# Fitting a minibinder to the helices of FlgB

How does a small protein hold on to a surface that is both greasy and charged? On FlgB, a flagellar basal body rod protein from Pseudoalteromonas, the site mixes leucine, valine and alanine with lysine and arginine. A binder has to cover the hydrocarbon while leaving those charges access to water or a polar partner.

The target sequence: MSDLLSIEALRLSMNIAATQQRLALENIASHSISNAGSQRADFSTLLAEVNALPAEQRAQVISNLSSQWQEVESSYIQQSHKKATLDEEVALSMKASGSYRKLAEVLNRKLGLMNLAISGGKR

The starting minibinder, 63 residues forming two helices: MKKTKEEKKQEKQDKILDEFDKLVEKLVELFISPDGNNPETIKEIDKINDKLGNLVKKYKKLA

All structures and binding effects here are computed, not measured, and may be mistaken. Each step mutates the running best binder and is compared with it.

## Step 1: Leu52

The binder's Leu52 rests against target Val106. How does binding shift with phenylalanine in place of Leu52?

Prediction: It shifts downward, so leucine stays. The ring reaches target Val106 and Arg109, but binder Asp46 loses its salt bridge to target Lys102, and binder Asn49 its backbone hydrogen bond to Arg109. The added bulk may unsettle these neighbors.

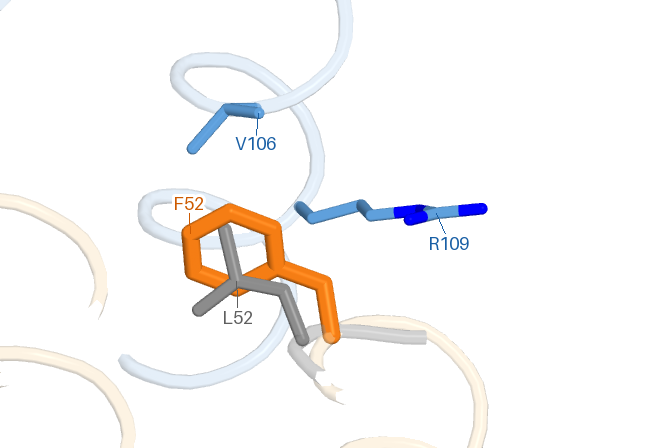
Phenylalanine (orange) in place of Leu52 (gray), with target Val106 and Arg109 (blue). The close-ups each come from a single predicted structure, whose polar contacts are dashed; the text follows the consensus of the predictions, so the two can differ.

## Step 2: Tyr59

Tyr59, late in the binder's second helix, covers target Leu113, Leu116 and Ala117. Does valine in its place strengthen or weaken the complex?

Prediction: It weakens it, and tyrosine stays. Valine meets the leucines but misses Ala117, and binder Lys60 leaves target Leu116. Valine is probably too short for this patch.

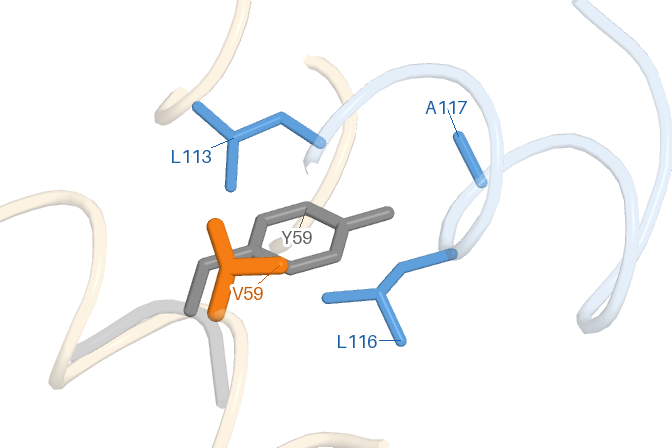
Valine in place of Tyr59, with target Leu113, Leu116 and Ala117.

## Step 3: Tyr59

Over that same patch, does arginine in place of Tyr59 tighten or loosen the binder's grip?

Prediction: It loosens it greatly, and is dropped. Arginine touches target Leu113 and Leu116 and hydrogen bonds to the latter's backbone, but also misses Ala117. That bond likely cannot repay the cost of trading a ring for a charge on a nonpolar surface.

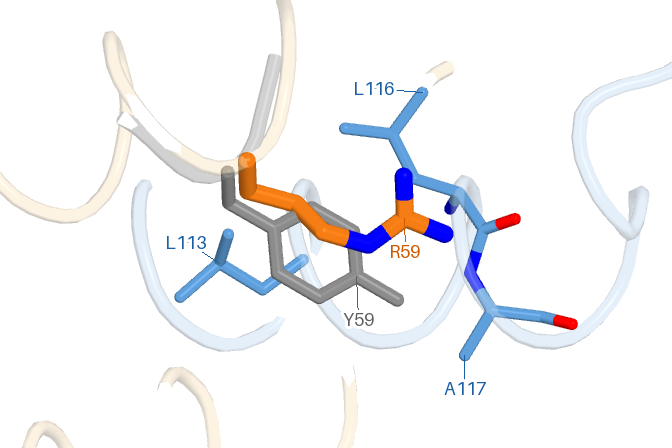
Arginine in place of Tyr59, with target Leu113, Leu116 and Ala117.

## Step 4: Asn49

The binder's Asn49 hydrogen bonds to target Arg109 through its own backbone. Is the effect on affinity of methionine in its place positive, negative or null?

Prediction: Positive, giving a new running best. The backbone bond survives, methionine settles against target Lys102 and Val106, and binder Phe20 also reaches Val106. A flexible, nonpolar side chain plausibly suits both the valine and the lysine's hydrocarbon stem.

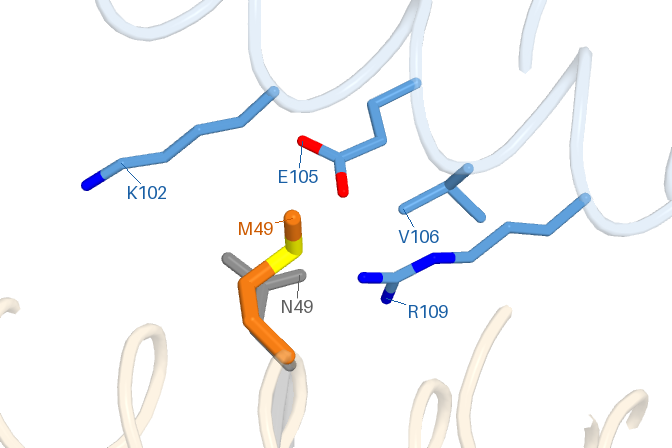
Methionine in place of Asn49, with target Lys102, Glu105, Val106 and Arg109.

## Step 5: Val28 and Phe31

The binder's Val28 touches target Ala9, while its Phe31 lies against target Ser99, Lys102 and Leu103. How does binding shift with leucine in place of each?

Prediction: It hardly shifts, and neither is kept. Leu28 still meets Ala9, while Leu31 retains only Leu103. Target Lys102 loses its salt bridge to binder Asp46 but gains contact with binder Ile45, so gains and losses may cancel.

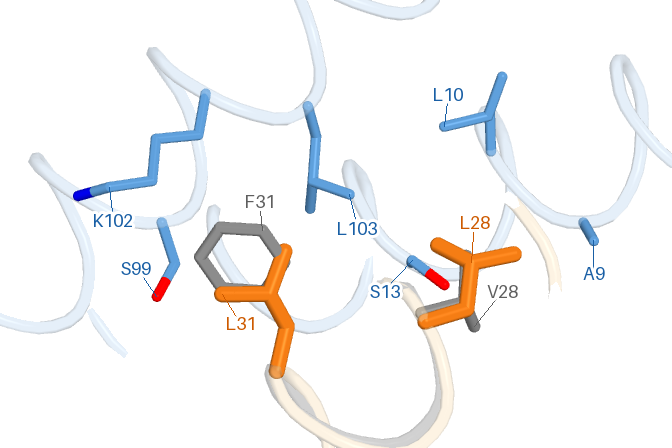
Leucines in place of Val28 and Phe31, with target Ala9, Leu10, Ser13, Ser99, Lys102 and Leu103.

## Step 6: Lys58

The binder's Lys58 has no lasting contact with FlgB. Does glutamate in its place strengthen or weaken the complex?

Prediction: It does neither, so lysine stays. Glutamate finds no steady partner either, which probably explains why reversing the charge matters so little.

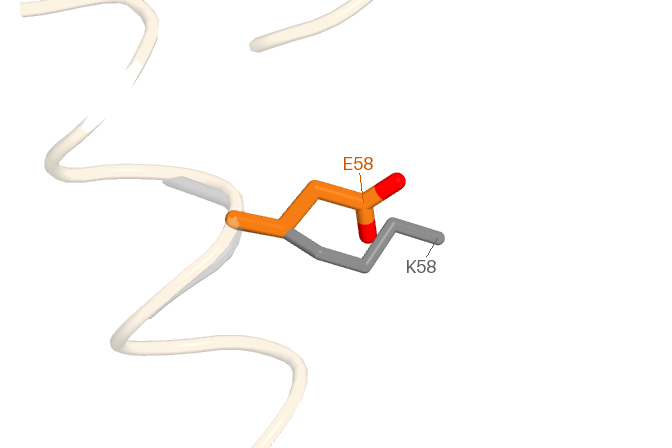
Glutamate in place of Lys58, with no target residue near enough to draw.

## Step 7: Phe20 and Asp46

The binder's Phe20 nestles among target Val106, Arg109, Lys110 and Leu113, and its Asp46 pairs with target Lys102. What happens to the grip with asparagine in place of Phe20 and proline in place of Asp46?

Prediction: It weakens sharply, and both are dropped. The binder can no longer be placed reliably on the target. Losing a large nonpolar ring could be responsible, as could putting proline in a helix.

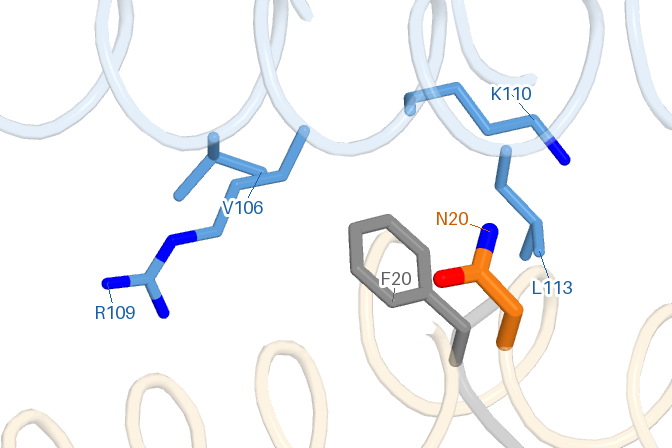
Asparagine in place of Phe20, with target Val106, Arg109, Lys110 and Leu113.

## Step 8: Val24 and Gly53

The binder's Val24 sits against target Ser6 and Leu10, while its Gly53 grazes target Arg109. What is the effect on affinity of alanine in place of each?

Prediction: Strongly negative, so neither is kept. Ala24 only brushes target Val106, and Ala53 still just grazes Arg109. Shrinking the valine may leave a gap, though the methyl group added at position 53 could contribute too.

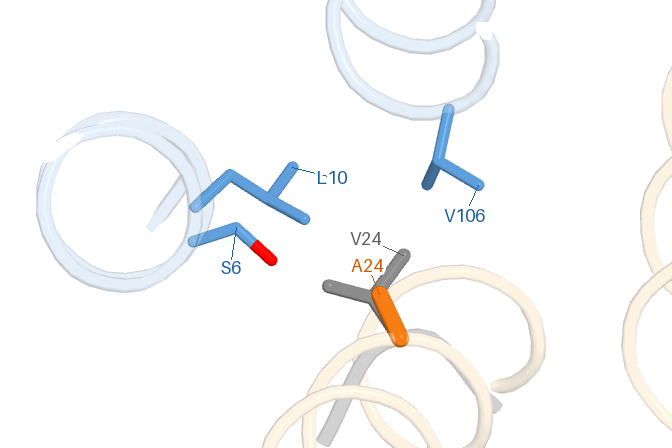
Alanine in place of Val24, with target Ser6, Leu10 and Val106.

## Step 9: Phe31 and Ala63

The binder's Phe31 contacts target Ser99, Lys102 and Leu103, while its terminal Ala63 has no steady partner. How does binding shift with isoleucine in place of Phe31 and valine in place of Ala63?

Prediction: It shifts upward, and both join the running best. Ile31 keeps only Leu103, and Val63 skims target Leu116. These contacts do not explain the gain, and neither mutation can take sole credit.

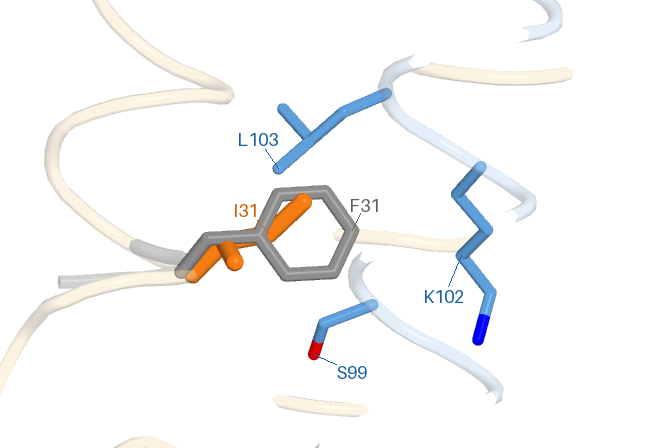
Isoleucine in place of Phe31, with target Ser99, Lys102 and Leu103.

## Step 10: Lys51

The binder's Lys51 makes no persistent contact with the target. Does arginine in its place strengthen or weaken the complex?

Prediction: Neither, and lysine stays. Binder Ile31 picks up target Ser99, but the arginine keeps the same charge and remains off the interface, so it likely has little to offer.

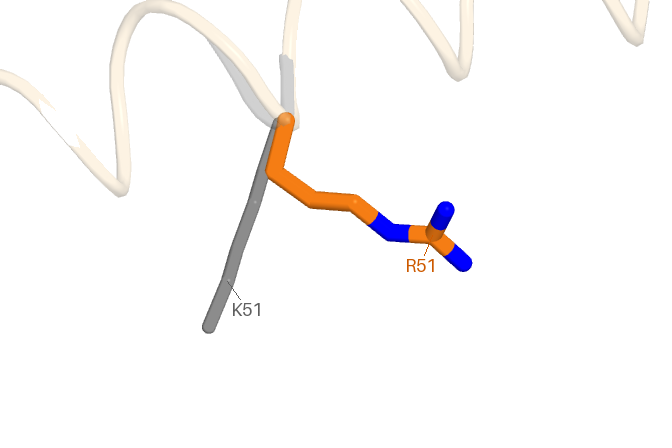
Arginine in place of Lys51, with no target residue near enough to draw.

## Step 11: Lys58

In the current running best, Lys58 still lacks a target partner. Does glutamate in its place tighten or loosen the grip?

Prediction: The grip is essentially unchanged, and lysine stays. Glutamate again makes no stable contact, suggesting that FlgB is largely indifferent to this charge.

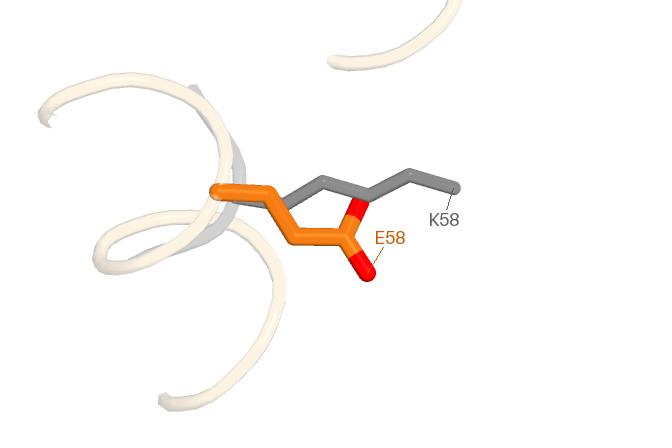
Glutamate in place of Lys58, with no target residue close enough to show.

## Step 12: Val56

The binder's Val56 leans on target Arg109 and Leu113. Is the effect on affinity of isoleucine in its place positive, negative or null?

Prediction: Negative, so valine stays. Isoleucine keeps Arg109 but loses Leu113, and binder Phe20 slips off target Val106. Even one extra carbon may disturb a snug fit.

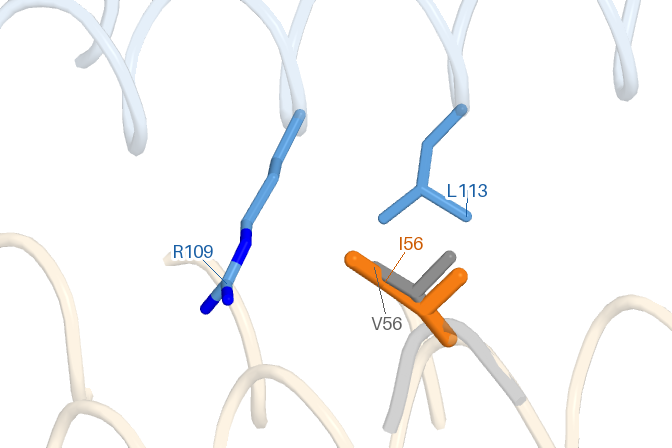
Isoleucine in place of Val56, with target Arg109 and Leu113.

## Step 13: Glu25 and Asn37

The binder's Glu25 has no regular target contact, and its loop residue Asn37 touches target Lys95. How does binding shift with leucine in place of Glu25 and glutamate in place of Asn37?

Prediction: It stays about level, and neither is kept. Leu25 reaches target Leu5, binder Val28 gains target Ala9 and Leu10, and Glu37 touches Lys95 without forming a salt bridge. The added contacts may be too peripheral to matter.

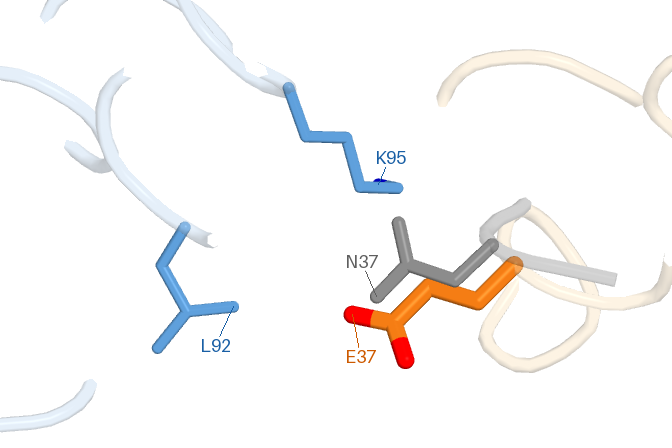
Glutamate in place of Asn37, with target Leu92 and Lys95.

## Step 14: Tyr59

The binder's Tyr59 still spans target Leu113, Leu116 and Ala117. Does isoleucine in its place strengthen or weaken the complex?

Prediction: It weakens it, and is dropped. Isoleucine reaches only Leu113. As with valine, being nonpolar seems insufficient without the breadth of a ring.

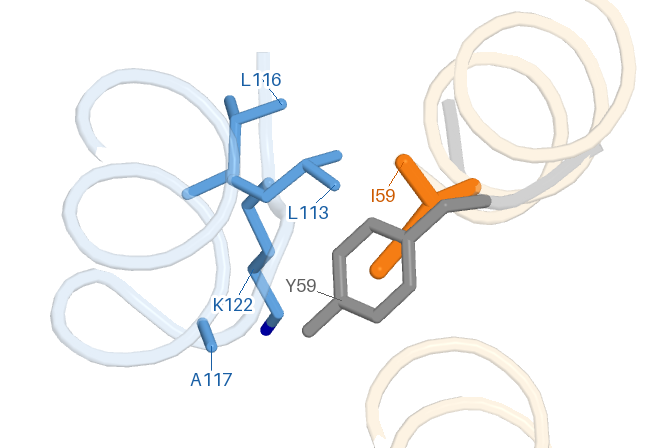
Isoleucine in place of Tyr59, with target Leu113, Leu116, Ala117 and Lys122.

## Step 15: Leu52

The binder's Leu52 meets target Val106 from within the second helix. Does proline in its place tighten or loosen the grip?

Prediction: It loosens it, so leucine stays. Proline only grazes target Val106 and Arg109, and binder Met49 loses its backbone bond to Arg109. Lacking the amide hydrogen that helices rely on, proline may distort this stretch.

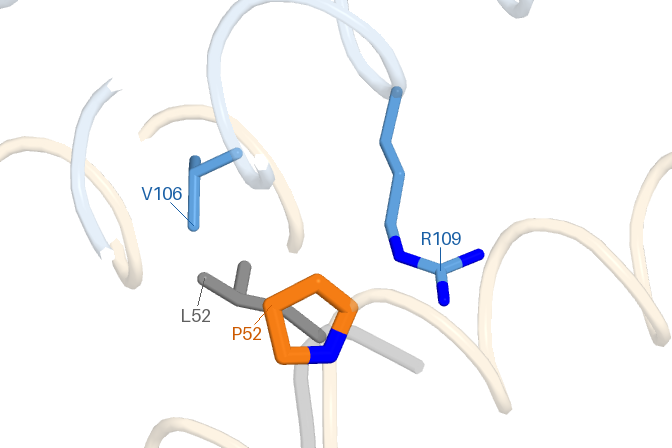
Proline in place of Leu52, with target Val106 and Arg109.

## Step 16: Leu52

The binder's Leu52 touches target Val106 as it did at the start, but now has Met49 a turn away. What is the effect on affinity of phenylalanine in place of Leu52 here?

Prediction: Roughly null, and leucine stays. The ring holds Val106, and Met49 loses its bond to target Arg109, while binder Ile31 gains target Ser99 and Lys102. Those gains may cushion a mutation that was unfavorable in step 1.

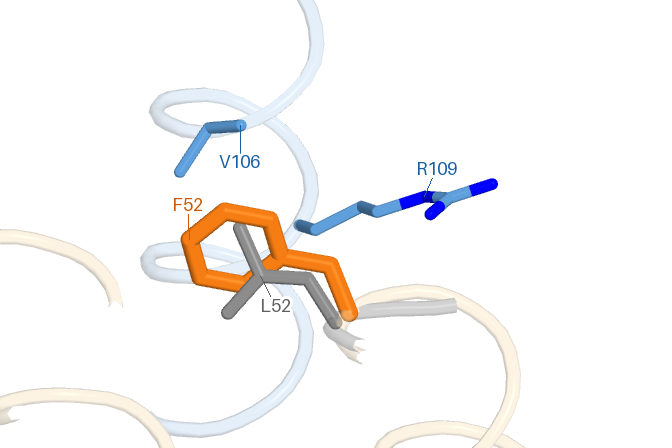
Phenylalanine in place of Leu52, with target Val106 and Arg109.

## Step 17: Glu25 and Tyr59

The binder's Glu25 lacks a steady partner, while its Tyr59 covers target Leu113, Leu116 and Ala117. How does binding shift with leucine in place of Glu25 and phenylalanine in place of Tyr59?

Prediction: It barely moves, and neither is kept. Leu25 again finds target Leu5, and Phe59 covers the same patch as tyrosine. The ring probably matters more than the hydroxyl, although Leu25 could mask a loss.

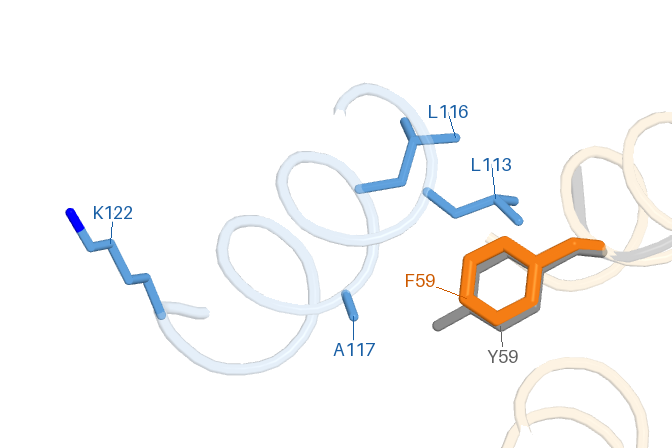
Phenylalanine in place of Tyr59, with target Leu113, Leu116, Ala117 and Lys122.

## Step 18: Phe20 and Ile45

The binder's Phe20 contacts target Val106, Arg109, Lys110 and Leu113, and its Ile45 touches target Lys102. Do valine in place of Phe20 and methionine in place of Ile45 strengthen or weaken the complex?

Prediction: They weaken it greatly, and are dropped. Val20 retains only Leu113, whereas Met45 still meets Lys102. The missing ring is the likelier cause, though neither mutation is tested alone.

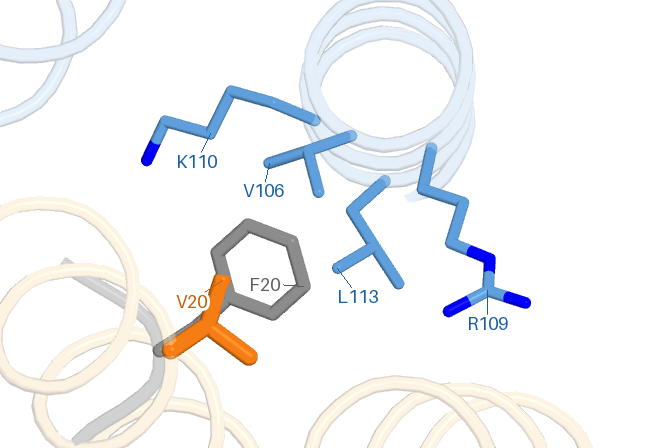
Valine in place of Phe20, with target Val106, Arg109, Lys110 and Leu113.

## What FlgB wants from a binder

The best design overall: MKKTKEEKKQEKQDKILDEFDKLVEKLVELIISPDGNNPETIKEIDKIMDKLGNLVKKYKKLV

It carries methionine in place of Asn49, isoleucine in place of Phe31 and valine in place of Ala63, and is predicted to bind far better than the start.

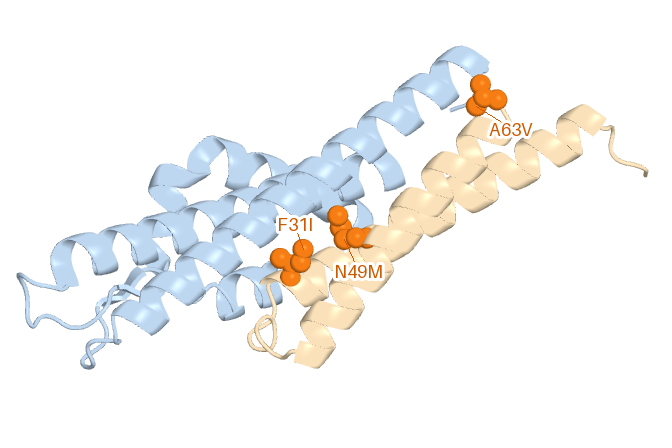
The final complex, with the target pale blue, the binder pale orange and the mutated side chains as orange spheres.

The predictions favor a well-fitted nonpolar face along the target helix that runs through Lys102 and Ala117. On the binder, that means aromatic rings at positions 20 and 59, both meeting target Leu113, and methionine at 49, the one gain traced to a single mutation. Valine suits 24 and 56, and leucine suits 52. Isoleucine at 31 is favored together with valine at 63, and the evidence for 20 and 24 also comes from paired mutations. Binder Asp21, never mutated, adds a modelled salt bridge to target Lys110 and a hydrogen bond to target Ser6.

The predictions disfavor shrinking binder positions 20 and 24, putting valine, isoleucine or arginine at 59, enlarging 56 to isoleucine, and placing proline in the second helix. Little is expected from swapping charged residues at 51 or 58, away from the interface.